The target is a cupin domain-containing protein from Pseudomonadota.

Target sequence: MKATGFWRYLATPLVFAGMLGISSAAELNPAAVAYKLPDQIPWSPVDARGGQNAVVVGDPSKPGFYMVYTKWTKGNHFSRPHFHPNDRYIVVLQGTWWVGTGPKFDPANTTPMPAGSFVTHFGKQVHWDGAKDEDAVLLIMGEGPATSTAAEEK

Starting nanobody (VHH), numbered sequentially rather than by an antibody scheme: EVQVVESGGGLVQPGGSLRLSCAASGFTSSDAVEYIGWYRQAPGNQHERVAIISDEGSTYYPDSVKGRFTISRDNAKNTGYLQMNSLKSEDTAVYYCAAEGRYTRFYFYWGQGTQVTVSS

In silico complex, binder last:
Amino acid sequence: MKATGFWRYLATPLVFAGMLGISSAAELNPAAVAYKLPDQIPWSPVDARGGQNAVVVGDPSKPGFYMVYTKWTKGNHFSRPHFHPNDRYIVVLQGTWWVGTGPKFDPANTTPMPAGSFVTHFGKQVHWDGAKDEDAVLLIMGEGPATSTAAEEK
Amino acid sequence: EVQVVESGGGLVQPGGSLRLSCAASGFTSSDAVEYIGWYRQAPGNQHERVAIISDEGSTYYPDSVKGRFTISRDNAKNTGYLQMNSLKSEDTAVYYCAAEGRYTRFYFYWGQGTQVTVSS
Repeated sequence: MKATGFWRYLATPLVFAGMLGISSAAELNPAAVAYKLPDQIPWSPVDARGGQNAVVVGDPSKPGFYMVYTKWTKGNHFSRPHFHPNDRYIVVLQGTWWVGTGPKFDPANTTPMPAGSFVTHFGKQVHWDGAKDEDAVLLIMGEGPATSTAAEEK
Repeated sequence: EVQVVESGGGLVQPGGSLRLSCAASGFTSSDAVEYIGWYRQAPGNQHERVAIISDEGSTYYPDSVKGRFTISRDNAKNTGYLQMNSLKSEDTAVYYCAAEGRYTRFYFYWGQGTQVTVSS
């Protein structure tokens, strides 16, 4: 008999497995603690350059403090020389992030920032950055607006 | 401030056509829009890139839409368009436009989306 199980799809859907619940840690007071677990980080779709972002505090387009997760996908994806109005503070969370300075774009002339690195991009100073052979994940924070100004030499 | 607004969604029968529009505003001349992209998300699915166009006219389409969808743009207006022909039921989704500046790589600007429904 070769009738497949398709007509027997009355098996309990996996939806009810969610009602049994994955036991969470101890209940936290939401007035005291807010959090996002790694799988709850609200990553954007992959952009045209292979990157992703997740705003977790504030709004980087507006005045005020912000914090943004940023993912650079491997494959020699780099920003071009630019600067921001205010200081930005960066922690490398995963992989190796490559940084260059000055208006002449050259990915070979970059410094590796492995996971655990803390980096300051000073306001109004020209830099570029990206990922080479591995993805790089960053936490970026500062005072908005985090507008960019092009500074690449022609 | 940067804003992206999608329009042109609707209900259409299989085999029909729709044209989506994407208006990006708030970019400066020094941070002009380099890429305009269209993405879609059906309920329960992740976002799928369906069309990308650069400011130089280079395009990308995945196989699922290649030959049926055409992206275009008006650089003077920072406006993108997605012509969708030969629509199928699997094209039913919320369609999002995204705009990316040449030097604003950390900012992926997209709107609230426009619903496209393909059903008989």

Every contact and binding outcome here is inferred from predicted structures, and nothing has been measured.

## Design 1: Y103T

The CDR3 replacement Y103T is predicted to diminish binding. In the starting design, Y103 lies against target R80, H82 and A150, and its backbone hydrogen-bonds to target S148. With threonine, the binder cannot be placed reliably. A short, branched side chain probably cannot cover the surface that the ring spans. The starting design remains the parent, the one from which the next design is made.

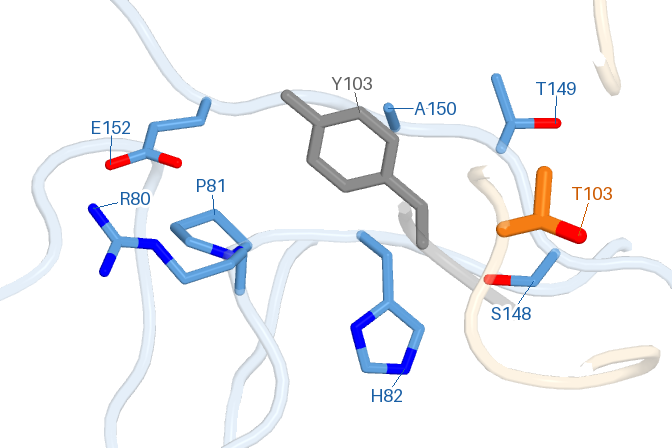
Y103T with the old side chain in gray, the new one in orange and target residues, including R80, H82, S148 and A150, in blue. Throughout, dashed lines are the polar contacts of just the one model drawn; the description keeps to bonds found in a majority of the models.

## Design 2: F108M

With F108M in CDR3, computed binding goes up. F108 rests on target P45 and D47, whereas M108 touches only D47, and binder E100 also stops packing against D47. These losses do not explain the gain, although flexible methionine may fit beside this target loop more easily than a rigid ring. This design becomes the parent.

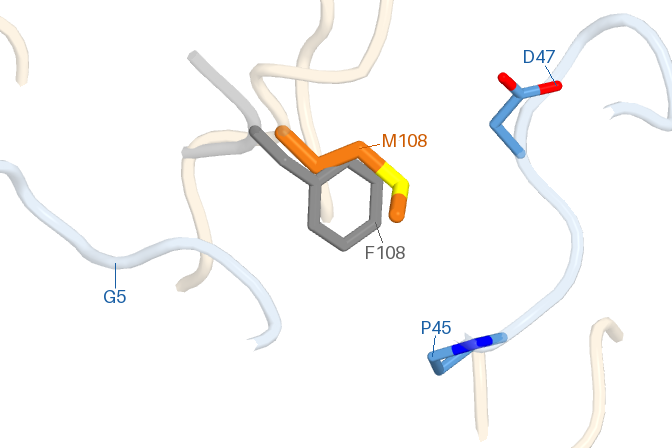
F108M near target P45 and D47, with the old binder overlaid on the new pose.

## Design 3: Y109Q

The design carrying Y109Q, at the end of CDR3, is inferior by the score. Neither tyrosine nor glutamine makes a consistent contact with the target, so the interface offers no explanation. The ring may help support the binder's own loop. Y109 is kept.

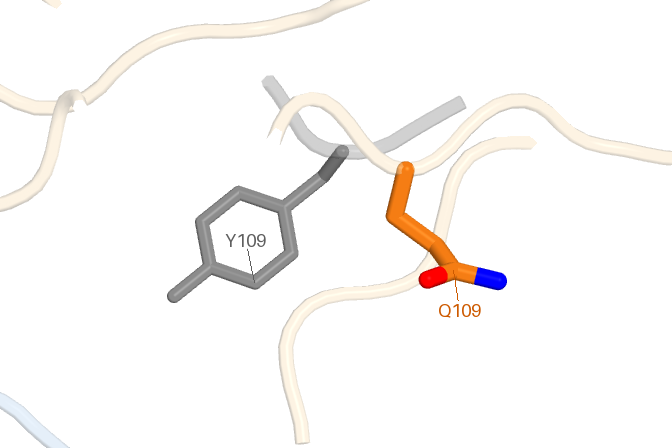
Y109Q with the old binder overlaid on the new pose and no target residue near enough to draw.

## Design 4: Y35W

Y35W in CDR1 is predicted to diminish binding greatly. The parent's Y35 sits against target A48 and R49, while the tryptophan design yields no dependable model of the complex. Aromatic character alone seems insufficient, and the larger double ring may not fit the space. The parent is unchanged.

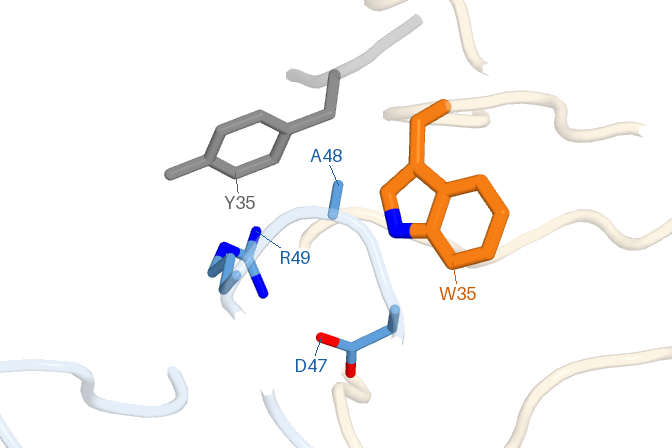
Y35W beside target D47, A48 and R49.

## Design 5: F106G

Computed binding goes down sharply with F106G in CDR3. In the current parent, F106 covers the target strand residues Q52, N53 and T70. With glycine, the binder's position on the target is uncertain. Removing the side chain gives up that packing surface and probably loosens the loop as well, so F106 stays.

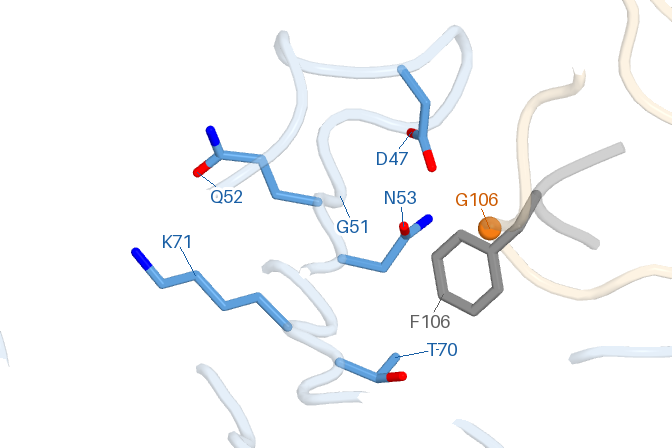
F106G among target residues including Q52, N53, T70 and K71.

## Design 6: M108H

M108H in CDR3 makes the design far inferior by the score. M108 leans on target D47, but no reliable complex is predicted with histidine. A rigid, polar ring is probably a poor substitute for a nonpolar chain that can bend to fit. The parent keeps M108.

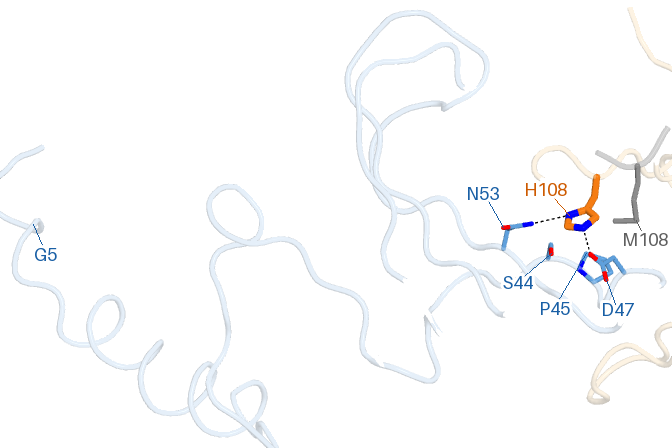
M108H with nearby target residues including P45, D47 and N53.

## Design 7: Y35I

With Y35I in CDR1, computed binding goes down a long way. Tyrosine packs against target A48 and R49, and the isoleucine design has no trustworthy placement. Since both a larger aromatic residue and a smaller aliphatic one fare badly, the site appears to favor the size and flat shape of tyrosine over hydrophobicity in general. Y35 is retained.

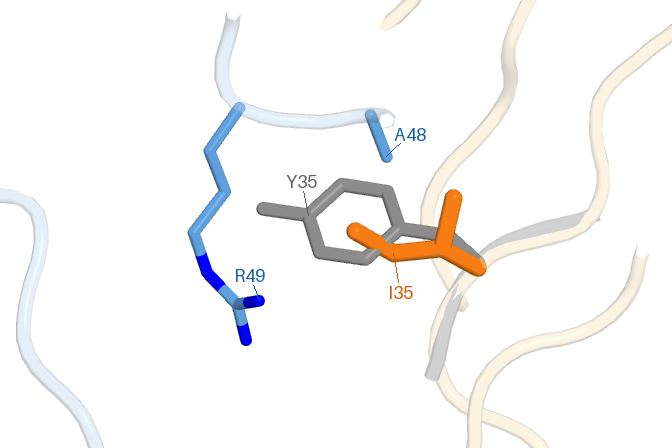
Y35I beside target A48 and R49, with the variant overlaid on the parent's pose.

## Design 8: F106L

The CDR3 replacement F106L is predicted to diminish binding severely. Phenylalanine lies across target Q52, N53 and T70, whereas leucine leaves the docking unresolved. Taken with the glycine result, this suggests that the strand surface needs a broad, flat ring, which can pack well even against polar side chains. The replacement is dropped.

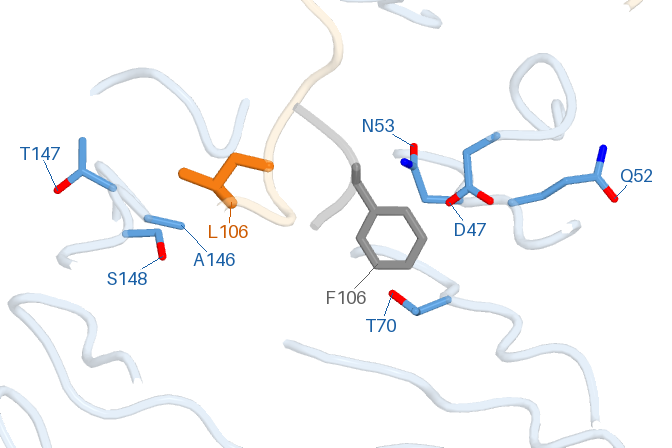
F106L overlaid on the parent's pose, near target residues including Q52, N53 and T70.

## Design 9: R102D

R102D, a charge reversal in CDR3, is inferior by the score. The parent's R102 is close to target R80, so aspartate might be expected to turn repulsion into attraction. Instead, the prediction gives no convincing arrangement of the two proteins. That charge pairing does not explain the result, and arginine's length or its effect on the loop may matter more. R102 stays.

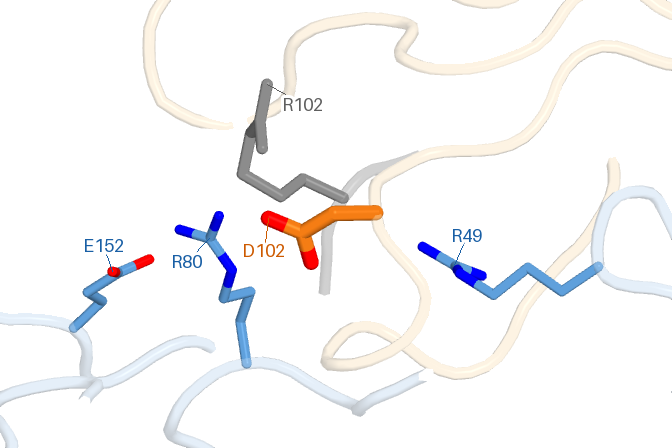
R102D overlaid on the parent's pose, with target R49, R80 and E152.

## Design 10: E100D

Computed binding goes down steeply with E100D in CDR3. Although E100 is near the like-charged target D47, it packs against target A48 and hydrogen-bonds to that residue's backbone. The aspartate design cannot be docked with confidence. Aspartate keeps the charge but is one methylene shorter, which suggests that reach matters here. The parent retains E100.

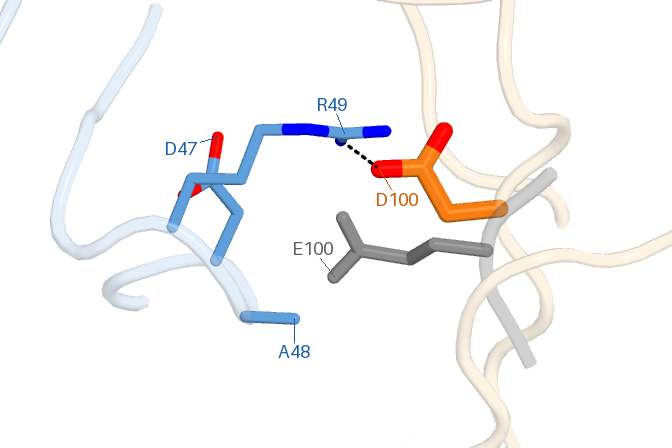
E100D next to target D47, A48 and R49.

## Design 11: Y107K

Y107K in CDR3 is predicted to boost binding greatly. Neither the parent's tyrosine nor the new lysine holds a steady contact with the target, but packing appears elsewhere: binder E100 against target D47, binder R105 against target S79, and binder F106 against target K71. The benefit therefore seems indirect. Lysine is well suited to facing solvent and may let its neighbors settle closer to the target. This design, carrying F108M and Y107K, is the new parent.

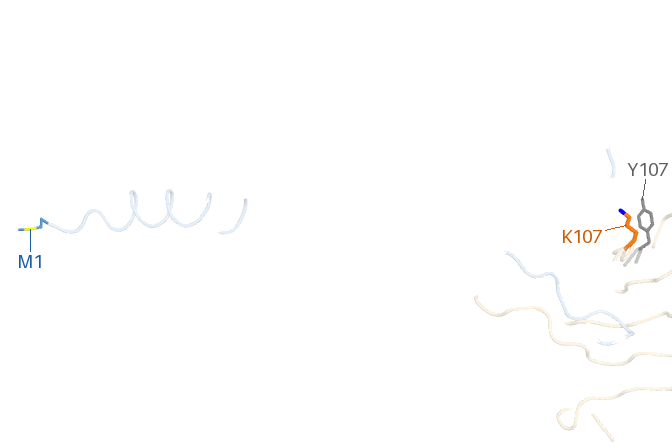
Y107K with target M1 nearby.

## Design 12: M108F

M108F restores the starting residue at this CDR3 position and is far inferior by the score. Methionine contacts target D47, while phenylalanine now leaves the complex poorly defined. The ring is accommodated in the starting design, so its cost appears to depend on the surrounding loop, which now includes K107. Both comparisons favor methionine, and M108 is kept.

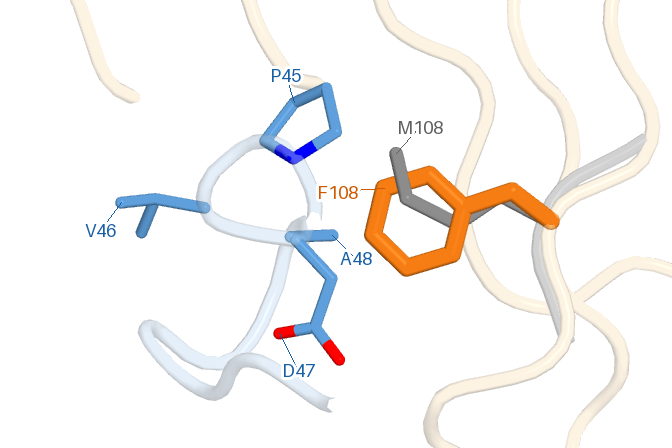
M108F overlaid on the parent's pose, alongside target P45, V46, D47 and A48.

## Design 13: G101D

With G101D in CDR3, computed binding goes down. The backbone of G101 hydrogen-bonds to target R49, whereas D101 only grazes that residue, and the binder shifts on the target. Binder R105 gains packing against target S148, and binder F106 against target P60 and V68. Meanwhile, binder Y103 loses its packing with target R80 and A150 and its backbone hydrogen bond to S148. The new contacts apparently fail to make up for displacing Y103. The parent is unchanged.

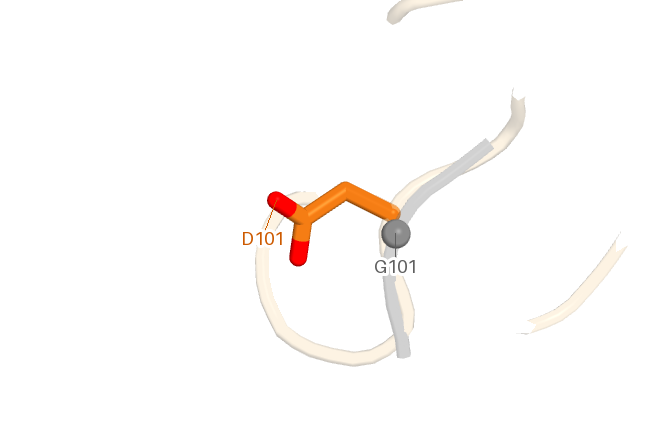
G101D with the old binder overlaid on the new pose and no target residue within drawing range.

## Design 14: G101P

G101P, at the same CDR3 position, is superior by the score. Glycine's backbone hydrogen bond to target R49 disappears, proline makes no lasting target contact, and binder E100 loses its salt bridge with target R49. The contacts thus do not account for the improvement. Proline restricts the backbone far more than glycine or aspartate does, and it may hold CDR3 in a favorable shape. G101P is carried forward into the parent.

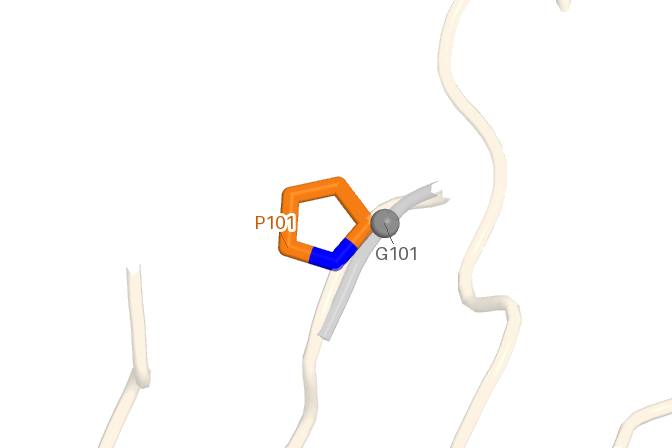
G101P, with no target residue close enough to show.

## Design 15: Y103N

The CDR3 replacement Y103N is predicted to diminish binding. In this parent, Y103 packs against target R80, A150 and E152, hydrogen-bonds to E152, and bonds through its backbone to S148. N103 has only a backbone-to-backbone hydrogen bond with S148, and the binder moves.

In the shifted complex, binder Y39 meets target P45, binder T104 meets target S61, and binder E100 regains its salt bridge with target R49. However, T104 leaves target S148, binder R105 loses a salt bridge with target D47, and the binder's own R49 loses a hydrogen bond to the backbone of target A48. As with threonine, a small polar side chain seems unable to replace the ring's packing. Y103 stays.

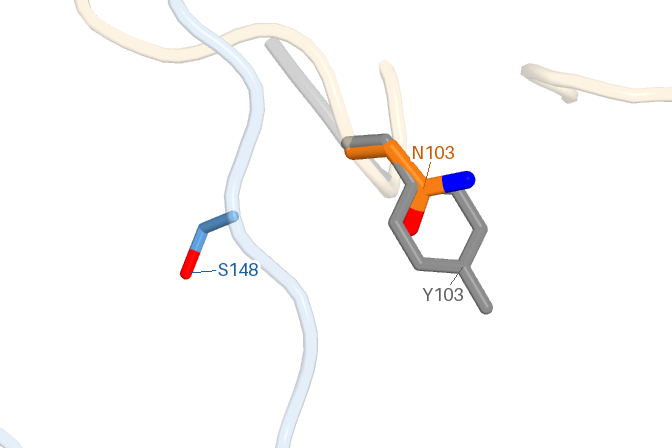
Y103N near target S148, with the old binder overlaid on the new pose.

## Design 16: E100R

E100R in CDR3 sends computed binding far down. E100 packs against target D47 and A48 and hydrogen-bonds to the A48 backbone. Arginine could in principle pair with D47, yet no credible complex emerges. It may be too bulky, and it would bring positive charge near target R49. Together with E100D, this suggests that the site needs both the length and the chemistry of glutamate. The replacement is not kept.

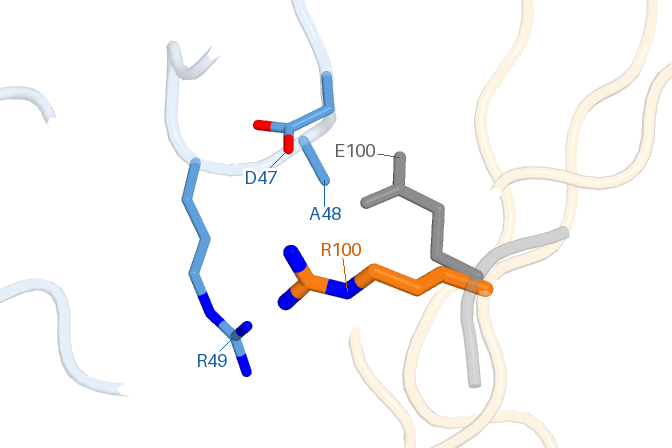
E100R overlaid on the parent's pose, beside target D47, A48 and R49.

## The final design

Design 14 is the best overall. It carries G101P, Y107K and F108M, is far superior to the starting design by the score, and has a confidently predicted interface.

Final sequence: EVQVVESGGGLVQPGGSLRLSCAASGFTSSDAVEYIGWYRQAPGNQHERVAIISDEGSTYYPDSVKGRFTISRDNAKNTGYLQMNSLKSEDTAVYYCAAEPRYTRFKMYWGQGTQVTVSS

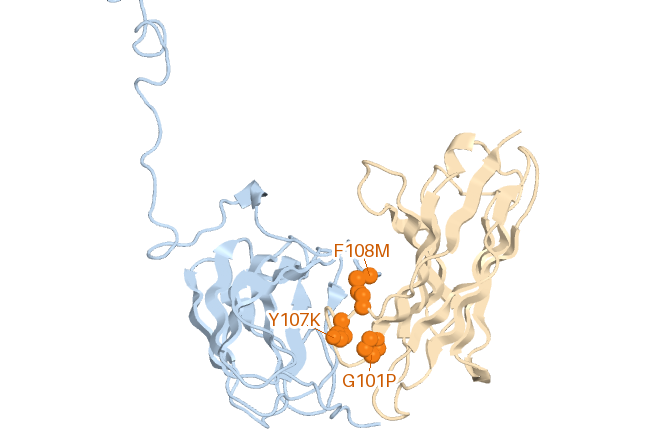
The final complex, with the target in pale blue, the binder in pale orange and the side chains from G101P, Y107K and F108M as orange spheres.

## What this target wants from a binder

The predictions favor a binder that surrounds the target loop from P45 to R49. On the binder, this calls for tyrosine at position 35, glutamate at 100 and flexible methionine at 108. Binder E34 and R105 add salt bridges to target R49 and D47, respectively, and framework residues Y39, H47, R49, I52 and W110 also contact the loop. These supporting positions are untested, so their roles rest on the modelled contacts alone.

Beyond that loop, the predictions favor aromatic rings in CDR3. Binder Y103 covers target R80, A150 and E152, while binder F106 spreads over target G51 to N53 and T70 to W72. Positions without steady target contact matter too: proline is preferred at 101, lysine at 107 and tyrosine over glutamine at 109, perhaps because they shape CDR3.

The computed results argue against replacing the rings at 103 and 106 with smaller side chains, putting tryptophan or isoleucine at 35, placing a ring at 108, or shortening E100. Aspartate is also disfavored at 101 and 102. A nearby like charge is not reason enough to reverse a binder residue's charge, since both R102D and E100R are predicted to diminish binding.